The target was a DUF3558 domain-containing protein from Mycobacteroides.

Target sequence: MKIFHHIALMSAVALTVVGCGGNTVSGDAITATNTARAGHDTATSSSPTVTNTLPGPHPPPNQNSDGTTFDPCLAYSAAELSKWGLDPATVKDIGATTTLQRGCSWQGDGWYVQQLVINRSISEYLDTNNYPDAKPVAIAGLQGSTHRLGQSGTAFCSAQIPSQRAVVATLVSLDRPSAQKAIGDACTKAIEIATDTVPKLPK

Starting nanobody (VHH), numbered sequentially along the chain: QVQLVESGGGLVQAGGSLRLSCAASGFSIEFAFSAWYRQAPGKEREWVAAIFGFGGWAKYADSVKGRFTISRDNAKNTVYLQMNSLKPEDTAVYYCYVYDALPYWGQGTQVTVSA

This is the structural model for those sequences.
């Protein structure tokens, strides 16, 4: 006898058909700005900080992730990522592997960050039935939240900030003891990155 | 659409072994927090084991340390729970949990350990 379990089926989001043309992600346009030097350099030959170049297709938002125009994959320069201790070359596009959310991940030495866009609310992330250790937290003037997972202690944290009709979630995982020693608490890093993200959010 | 499908449960004698599998579809587990929970009849659901991120470090409930091992195969998009030295008190429905900014639960697989 085959064991059939009832799976709580979340309503599958209908396929969003995006025609060719105007909603193409501007990855190439962003990389094209790499040939133009910022401003009016007179005495220096410094190259501008290279923005991230995504390694493959950058799918458009869908009905699960179109609640904000903010795009984590296009929001940061290499210098900004390096400031947090992340390697820009490790970028992966989460939207290429799922239709449930969009965003990107980057790795540091023994740790990583994901920043994701999801059409949810902060109140959903404050539901202690799903997130027993959820805490409201003000992040650069926005009403956000943090939570950990399971028995992760300080090794995992997700920090959420609202953006239009969506949440921008910054997930930090400290995978190696060296990263845990260097960073201490994943929430500190998640809040740091989320704080720096707030000025980039659409009005 | 996302699915988590557990398999590998069944009836086993005390001292025996089982390997549970949780196959994920619709997203990659590479970036996810993954865990196993269990629920015995009349009891609350309890955490058993968890595995994190790229580094894959694991934590265990005290009741299963040294007997259970959680692991992950990113190529198969599957989380495993190897259960050794099984005891009657390990009898429960075992649930896969995966979190990647959204929580997902599997349907559960029954493990029954006879004396």
């Amino acid at each position: 006898m085959k064991i059939f379990h009832h799976i709580a089926l979340m309503s599958a989001v209908a396929l969003t058909v995006v025609g060719c043309g105007g909603n193409t992600v501007s990855g190439d346009a962003i990389t094209a700005t790499n040939t133009a030097r910022a401003g009016h350099d007179t005495a220096t030959s410094s190259s501008p900080t290279v923005t991230n170049t995504l390694p493959g297709p950058h799918p458009p938002p869908n009905q699960n992730s179109d609640g904000t125009t903010f795009d984590p994959c296009l929001a940061y320069s290499a210098a900004e990522l390096s400031k947090w201790g992340l390697d820009p070359a490790t970028v992966k596009d989460i939207g290429a592997t799922t239709t449930l959310q969009r965003g990107c991940s980057w790795q540091g030495d023994g740790w990583y960050v994901q920043q994701l866009v999801i059409n949810r609310s902060i109140s959903e992330y404050l539901d202690t039935n799903n997130y027993p250790d959820a805490k409201p937290v003000a992040i650069a003037g926005l009403q956000g939240s943090t939570h950990r997972l399971g028995q992760s202690g300080t090794a995992f944290c997700s920090a959420q900030i609202p953006s239009q009709r969506a949440v921008v979630a910054t997930l930090v995982s400290l995978d190696r003891p060296s990263a845990q020693k260097a960073i201490g608490d994943a929430c500190t890093k998640a809040i740091e990155i989320a704080t720096d993200t707030v000025p980039k959010l659409p009005k | 659409q996302v699915q988590l499908v557990e398999s590998g449960g069944g009836l086993v004698q005390a001292g025996g072994s089982l390997r549970l599998s949780c196959a994920a579809s619709g997203f990659s587990i590479e970036f996810a927090f993954s865990a196993w929970y269990r629920q015995a009849p009349g009891k609350e659901r309890e955490w058993v084991a968890a595995i994190f991120g790229f580094g894959g470090w694991a934590k265990y409930a005290d009741s299963v340390k040294g007997r259970f091992t959680i692991s992950r195969d990113n190529a198969k998009n599957t989380v495993y729970l190897q259960m050794n030295s099984l005891k009657p008190e390990d009898t429960a429905v075992y649930y896969c949990y995966v979190y990647d900014a959204l929580p997902y639960w599997g349907q559960g697989t029954q493990v029954t350990v006879s004396a």

All structures and binding effects described here were computed rather than measured, and would need to be confirmed by experiment.

The first candidate, carrying A32Y and F52S, was expected to bind about as tightly as the starting design, which served as the initial baseline. In CDR1, Tyr32 formed a hydrogen bond to target Gln101, where alanine had made no lasting contact. In CDR2, the small Ser52 lost the packing of Phe52 against target Ser152. The gain and loss may have cancelled, and neither mutation was kept.

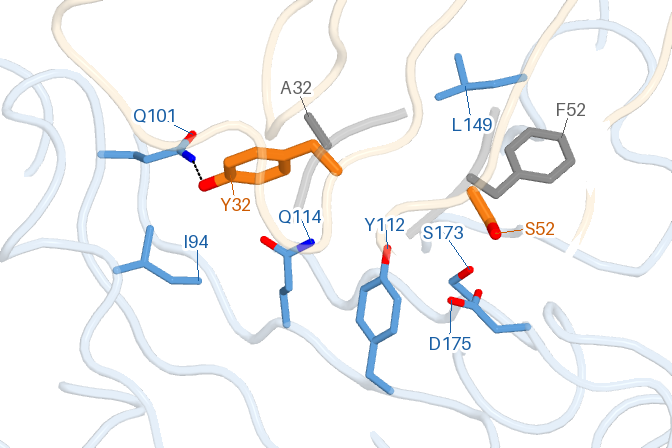
F52S and A32Y, with old side chains in gray, new ones in orange, and target residues, including Gln101, Ser173 and Asp175, in blue. These views use one predicted model apiece and draw its polar contacts as dashes; a bond that most other predictions lack is treated as absent in the text.

Once P103K and Y104I were introduced into CDR3, predicted affinity was essentially unchanged. Pro103 had only grazed target Tyr131, whereas the longer lysine lay against Asn130 and Tyr131 and hydrogen-bonded to the Asn130 backbone. Ile104, however, gave up most of the tyrosine's contact with target Leu100. The baseline was retained.

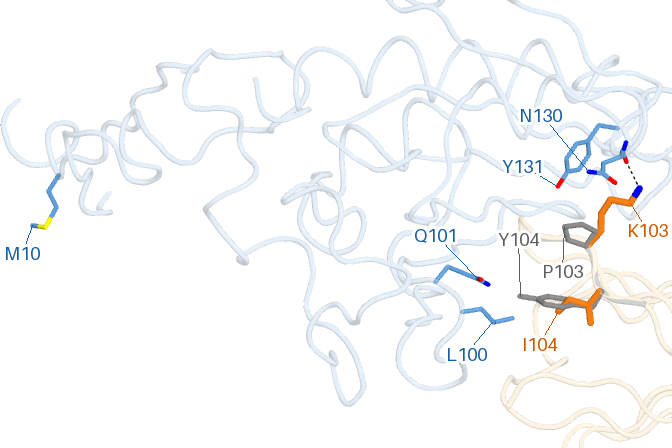
P103K and Y104I beside target Leu100, Asn130 and Tyr131.

The computed effect of F27A and F31I in CDR1 was to leave binding much as it was, and neither was adopted. Position 27 was marginal to the interface with either residue. Ile31 kept the contact with target Ile94 and a backbone hydrogen bond to Gln114, exchanging the other contacts of Phe31 for packing on Thr98. An aromatic ring therefore seemed dispensable here.

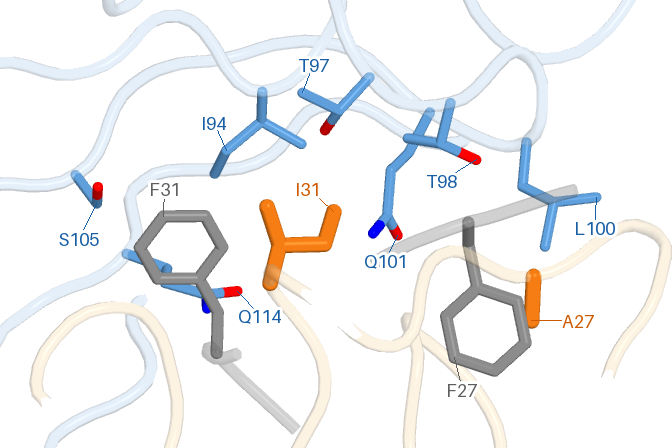
F31I and F27A near target Ile94, Thr98 and Gln114.

In the presence of F52N and F54I, modelled binding appeared unaffected, so the baseline stood. Asn52 replaced packing on target Ser152 with hydrogen bonds to Ser173 and Asp175. Ile54 rested against target Asp175 but lost the backbone hydrogen bond to it, along with the contacts of Phe54 with Gln107 and Tyr112. The new polar bonds may simply have offset these losses.

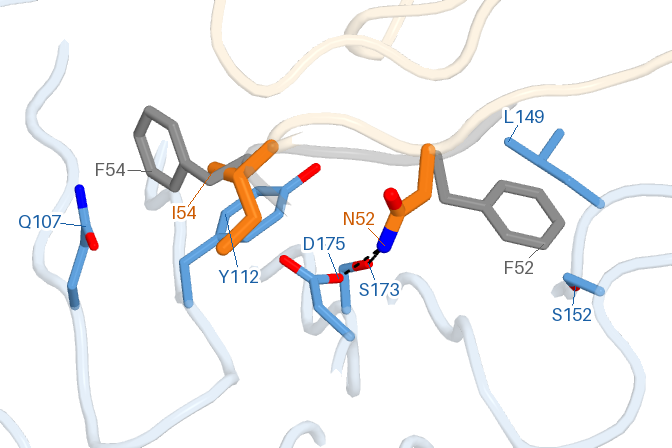
F54I and F52N with target Gln107, Tyr112, Ser173 and Asp175.

The F27N and Y104F candidate's engagement with the target was predicted to remain steady. Asn27 turned a glancing contact with target Thr98 into a hydrogen bond, while Phe104 lay against target Leu100 as tyrosine had, suggesting that this contact did not need the hydroxyl. Neither mutation was carried forward.

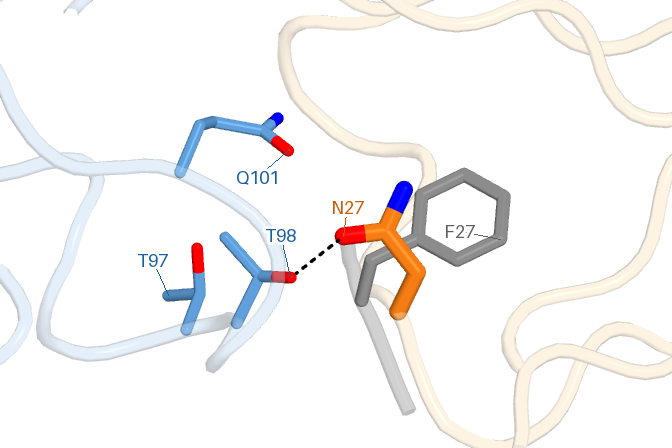
F27N beside target Thr97, Thr98 and Gln101.

A candidate combining S28I and L102M was expected to bind more weakly than the baseline and was set aside. Ile28 in CDR1 preserved the serine's contact with target Thr97. In CDR3, Leu102 had touched both target Ile118 and Arg120, but methionine held only Arg120 in a shifted pose. Branched leucine may have fitted better than flexible methionine, although the two mutations were not separated.

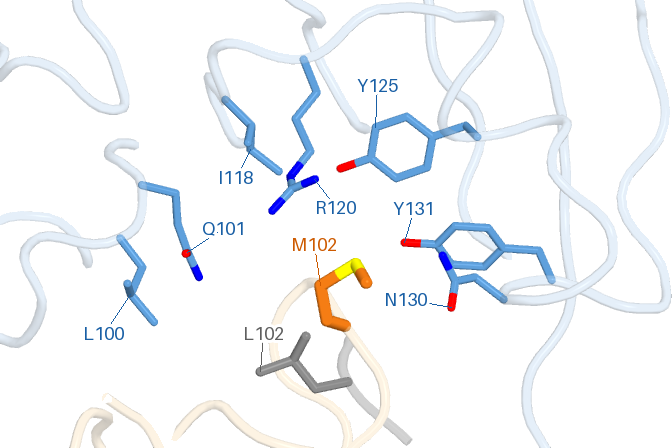
L102M near target Ile118, Arg120 and Tyr125.

With G55E and D100F in the sequence, predicted affinity was higher, and this candidate became the baseline. In CDR2, Glu55 exchanged the glycine's backbone hydrogen bond to target Asp175 for packing and a salt bridge with Arg176. In CDR3, Phe100 gave up the aspartate's side-chain hydrogen bonds to target Gln101 and Gln114, kept the backbone bond to Gln101, and settled against Ile94, Thr98 and Gln101. Either charge pairing or the covering of a partly nonpolar surface by a ring could have supplied the gain.

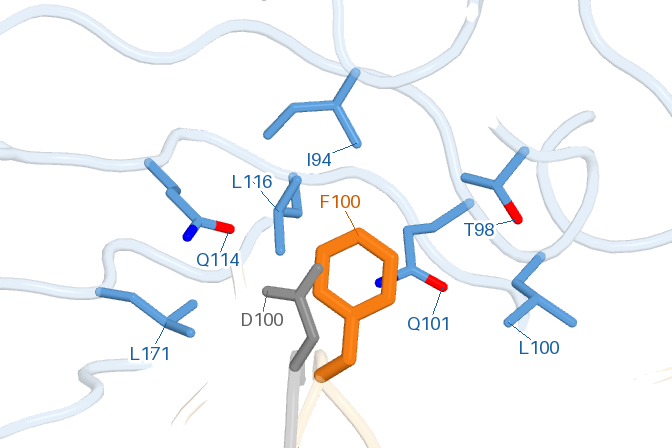
D100F among target Ile94, Thr98, Gln101 and Gln114.

The modelled effect of F27H and F54T was to weaken binding, and both were discarded. His27 kept the contact with target Leu100 and added packing on Thr98 and a hydrogen bond to Gln101. Thr54 still touched target Tyr112, but hydrogen-bonded to Gln107 instead of packing against it and lost the backbone bond to Asp175. A small polar residue at position 54 may have cost more than His27 returned.

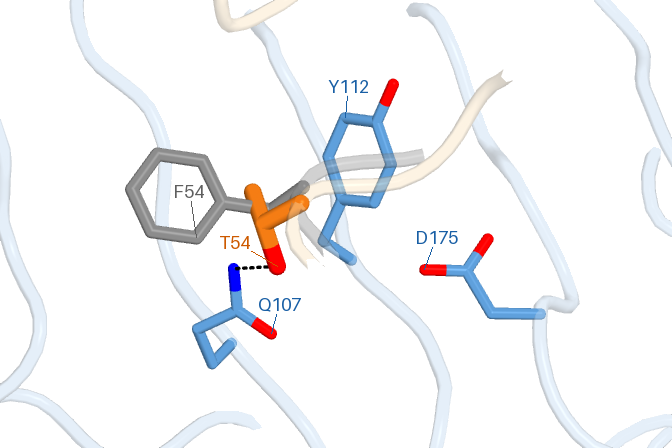
F54T with target Gln107, Tyr112 and Asp175, the old binder laid onto the new pose.

With Y99T and Y104R present in CDR3, computed binding appeared greatly diminished, and the baseline was kept. Tyr99 had nestled among target Tyr131, His147, Leu149, Phe156 and Leu171, hydrogen-bonding to His147; threonine reached only Leu149. The pose shifted, and binder Phe100 lost its backbone bond to target Gln101. Since position 104 only brushed target Leu100 before and after, removal of the Tyr99 ring was the likelier cause.

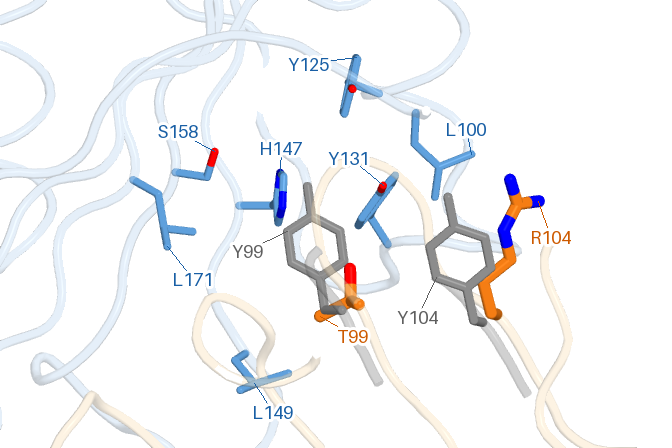
Y99T and Y104R with target Leu100, Tyr131, His147 and Leu149.

Predicted affinity after F31P and E55K stood level with that of the baseline, which was retained. Pro31 lost the phenylalanine's packing on target Lys92 and Ile94 but preserved the backbone bond to Gln114. Lys55 still lay against target Arg176 without the salt bridge, and binder Trp57 gained contacts with Leu174 and Arg176. The salt bridge thus seemed either modest in value or replaceable.

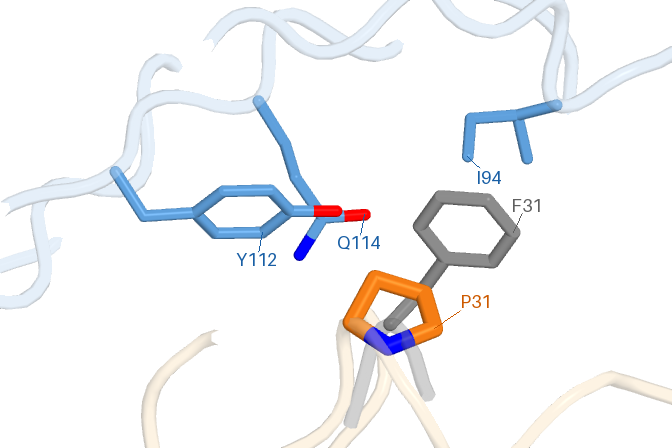
F31P near target Ile94, Tyr112 and Gln114, with the old binder superimposed on the new pose.

The candidate bearing F54L and P103A was expected to bind more tightly and became the new baseline. Leu54 reproduced the phenylalanine's contacts with target Gln107, Tyr112 and Asp175. Ala103 kept the proline's packing on target Asn130 and Tyr131 and added a backbone hydrogen bond to Tyr131, plausibly because alanine has the amide hydrogen that proline lacks. The pose also shifted, bringing binder Tyr97 onto target Asn130 and Leu149 while breaking polar contacts made by binder Gly26, Glu30 and Lys59. Neither mutation could be credited alone.

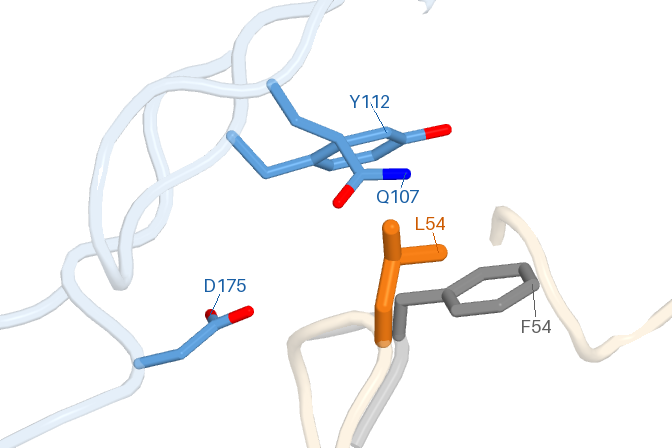
F54L beside target Gln107, Tyr112 and Asp175, with the old binder overlaid on the new pose.

Once F33D and Y99F were in place, computed affinity was about the same, and the pair was not adopted. In CDR1, Asp33 kept the contact with target Phe156 and hydrogen-bonded to Ser173, releasing Leu149, which binder Ala35 and Ala50 now touched. Phe99 retained most of the tyrosine's packing without its hydrogen bonds to target Ser158 and Gln160, suggesting that the ring mattered more than the hydroxyl.

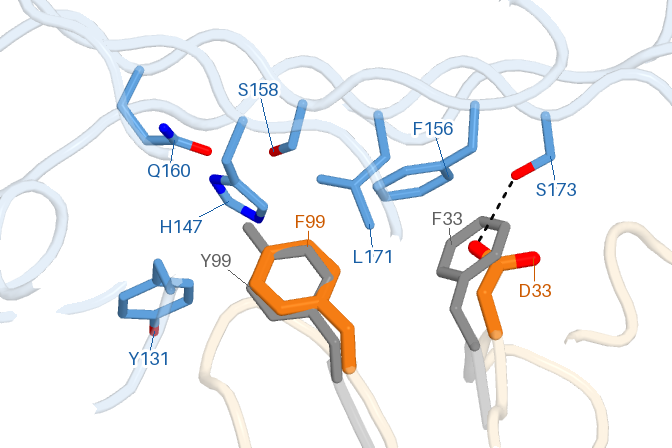
Y99F and F33D among target Phe156, Ser158, Gln160 and Ser173.

Together, F33W and A103T weakened predicted binding and were rejected. The bulkier Trp33 held target Leu149 but lost Phe156. Thr103 lost the alanine's backbone bond to target Tyr131 and scarcely reached Asn130 or Tyr131. Added bulk at either site may have driven the accompanying shift in pose.

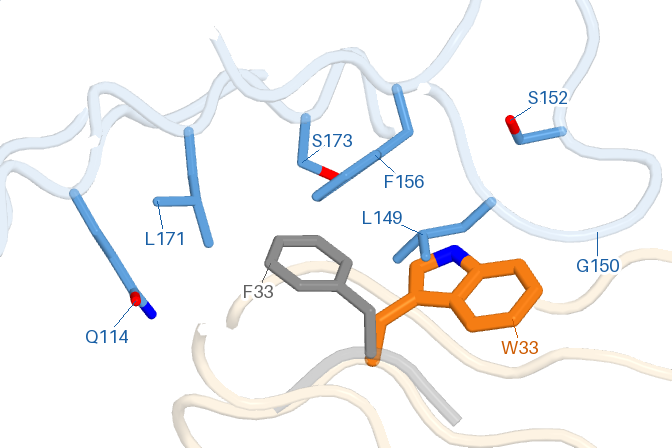
F33W near target Leu149, Phe156 and Ser173.

In the presence of F33Y and A103W, modelled binding appeared diminished, leaving the baseline in place. Tyr33, like tryptophan, kept target Leu149 and lost Phe156. Trp103 lay against target Asn130 and Tyr131 and hydrogen-bonded to Asn130, but lacked the backbone bond to Tyr131. These recurring losses suggested that the Phe156 contact, the backbone bond, or both were valuable.

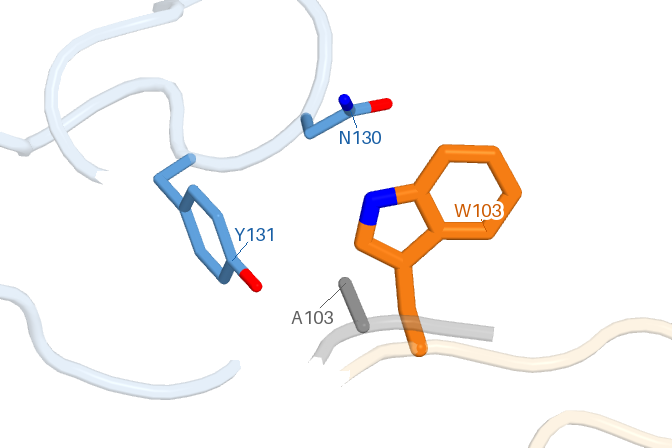
A103W beside target Asn130 and Tyr131.

The Y99G and Y104R candidate's engagement with the target was predicted to fall sharply, and it was discarded. Glycine removed all the packing and hydrogen bonding of Tyr99, whereas Arg104 forfeited only a faint contact with target Leu100. Binder Phe52 and Trp57 also lost contacts as the pose moved. This again pointed to the ring at position 99 as an anchor, although Y104R accompanied both truncations and could have contributed.

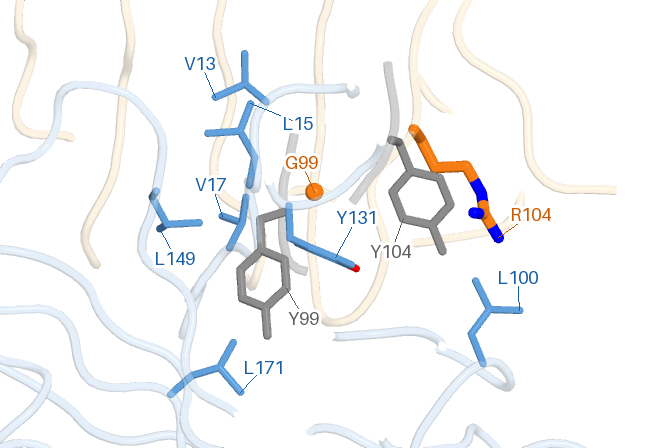
Y99G and Y104R with target Leu100, Tyr131, Leu149 and Leu171.

Computed affinity after F52H and G53K stood far below that of the baseline, and neither was kept. His52 traded packing on target Ala155 for hydrogen bonds to Ser173 and Asp175. Lys53 reached target Ser105 and Tyr112, where glycine had hardly touched the target. These local contacts did not explain the drop. A long side chain in place of glycine may have displaced CDR2, consistent with a shifted pose in which binder Tyr97 lost target Asn130 and Leu149.

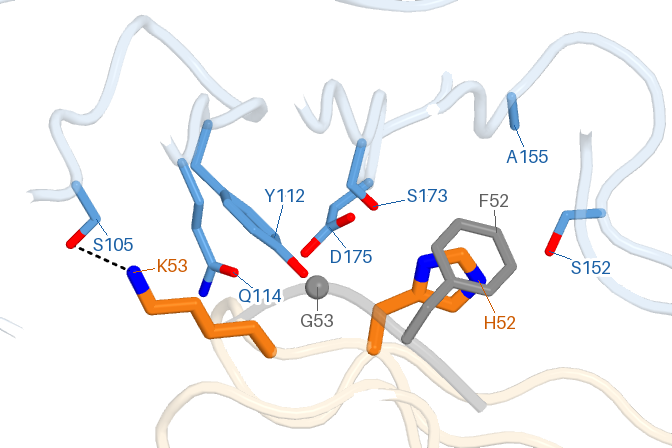
F52H and G53K near target Ser105, Tyr112, Ser173 and Asp175.

A candidate with Y97V and L102M was expected to bind more weakly than the baseline and was not pursued. Val97 lost the tyrosine's hydrogen bond to the target Asn130 backbone and its packing on Leu149. Met102 kept target Ile118 and Arg120 and added Tyr125, but nearby binder Tyr99 lost its hold on Phe156 and Ser158. Either mutation may have unsettled CDR3.

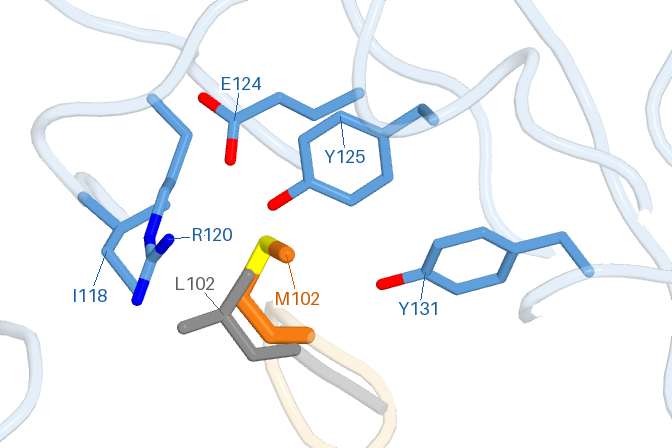
L102M among target Ile118, Arg120, Glu124 and Tyr125.

With F33D and F52I in the sequence, predicted affinity was higher, and both were carried forward. Asp33 again touched target Phe156 and hydrogen-bonded to Ser173, while binder Ala35 and Ala50 met Leu149. Whereas Phe52 had rested only on target Ala155, Ile52 fitted against Leu149, Ala155, Phe156 and Ser173. Because F33D had brought no gain alongside Y99F, the improvement plausibly arose from this broader, largely hydrophobic packing, alone or in cooperation with Asp33.

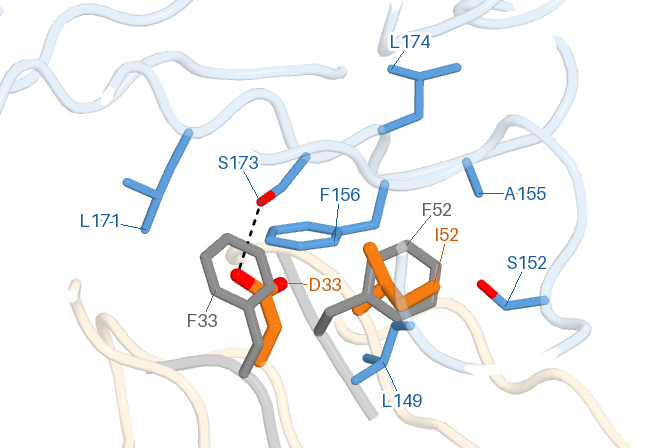
F52I and F33D with target Leu149, Ala155, Phe156 and Ser173.

This candidate was the best overall. It carried F33D, F52I, F54L, G55E, D100F and P103A, had a confidently modelled interface, and was predicted to bind far better than the starting nanobody.

Final sequence: QVQLVESGGGLVQAGGSLRLSCAASGFSIEFADSAWYRQAPGKEREWVAAIIGLEGWAKYADSVKGRFTISRDNAKNTVYLQMNSLKPEDTAVYYCYVYFALAYWGQGTQVTVSA

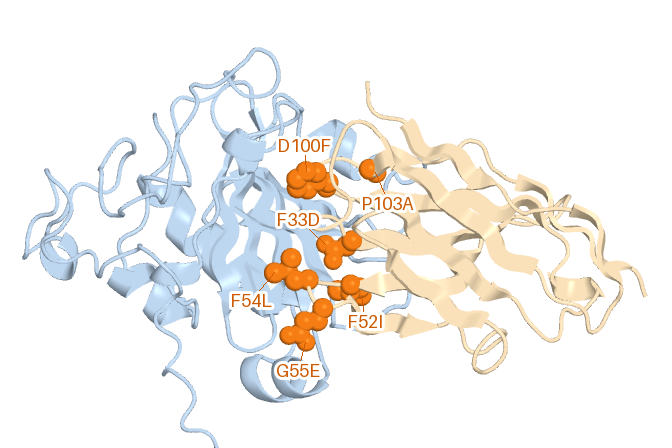
The whole final complex, with the target in pale blue, the binder in pale orange, and side chains that differ from the start as orange spheres.

Taken together, the predictions favored a binder anchored through CDR3, although the pairing of mutations left each positional preference an inference. They favored an aromatic ring at position 99, set among target Tyr131, His147, Phe156 and Leu171, and phenylalanine at 100 against target Ile94, Thr98 and Leu116. Tyrosine suited position 97 beside target Leu149, leucine suited 102 beside Ile118 and Arg120, and alanine at 103 allowed a backbone hydrogen bond to Tyr131.

In the other loops, the favored combination placed aspartate at 33, bonded to target Ser173, next to a branched hydrophobic residue at 52. Leucine at 54 covered target Gln107 and Tyr112, and glutamate at 55 paired with Arg176, though its charge seemed optional. Binder Trp47, Trp57 and Trp105 supplied further packing but were never varied, while position 31 tolerated nonaromatic replacements.

The candidates predicted to bind more weakly argued against small residues at 99, especially with arginine at 104, and against His52 combined with Lys53. They also disfavored rings larger than phenylalanine at 33, threonine at 54, valine at 97, methionine at 102, and threonine or tryptophan at 103. Extra side-chain hydrogen bonds were seldom enough; the predictions favored close-fitting nonpolar side chains that left the backbone hydrogen bonds of CDR3 intact.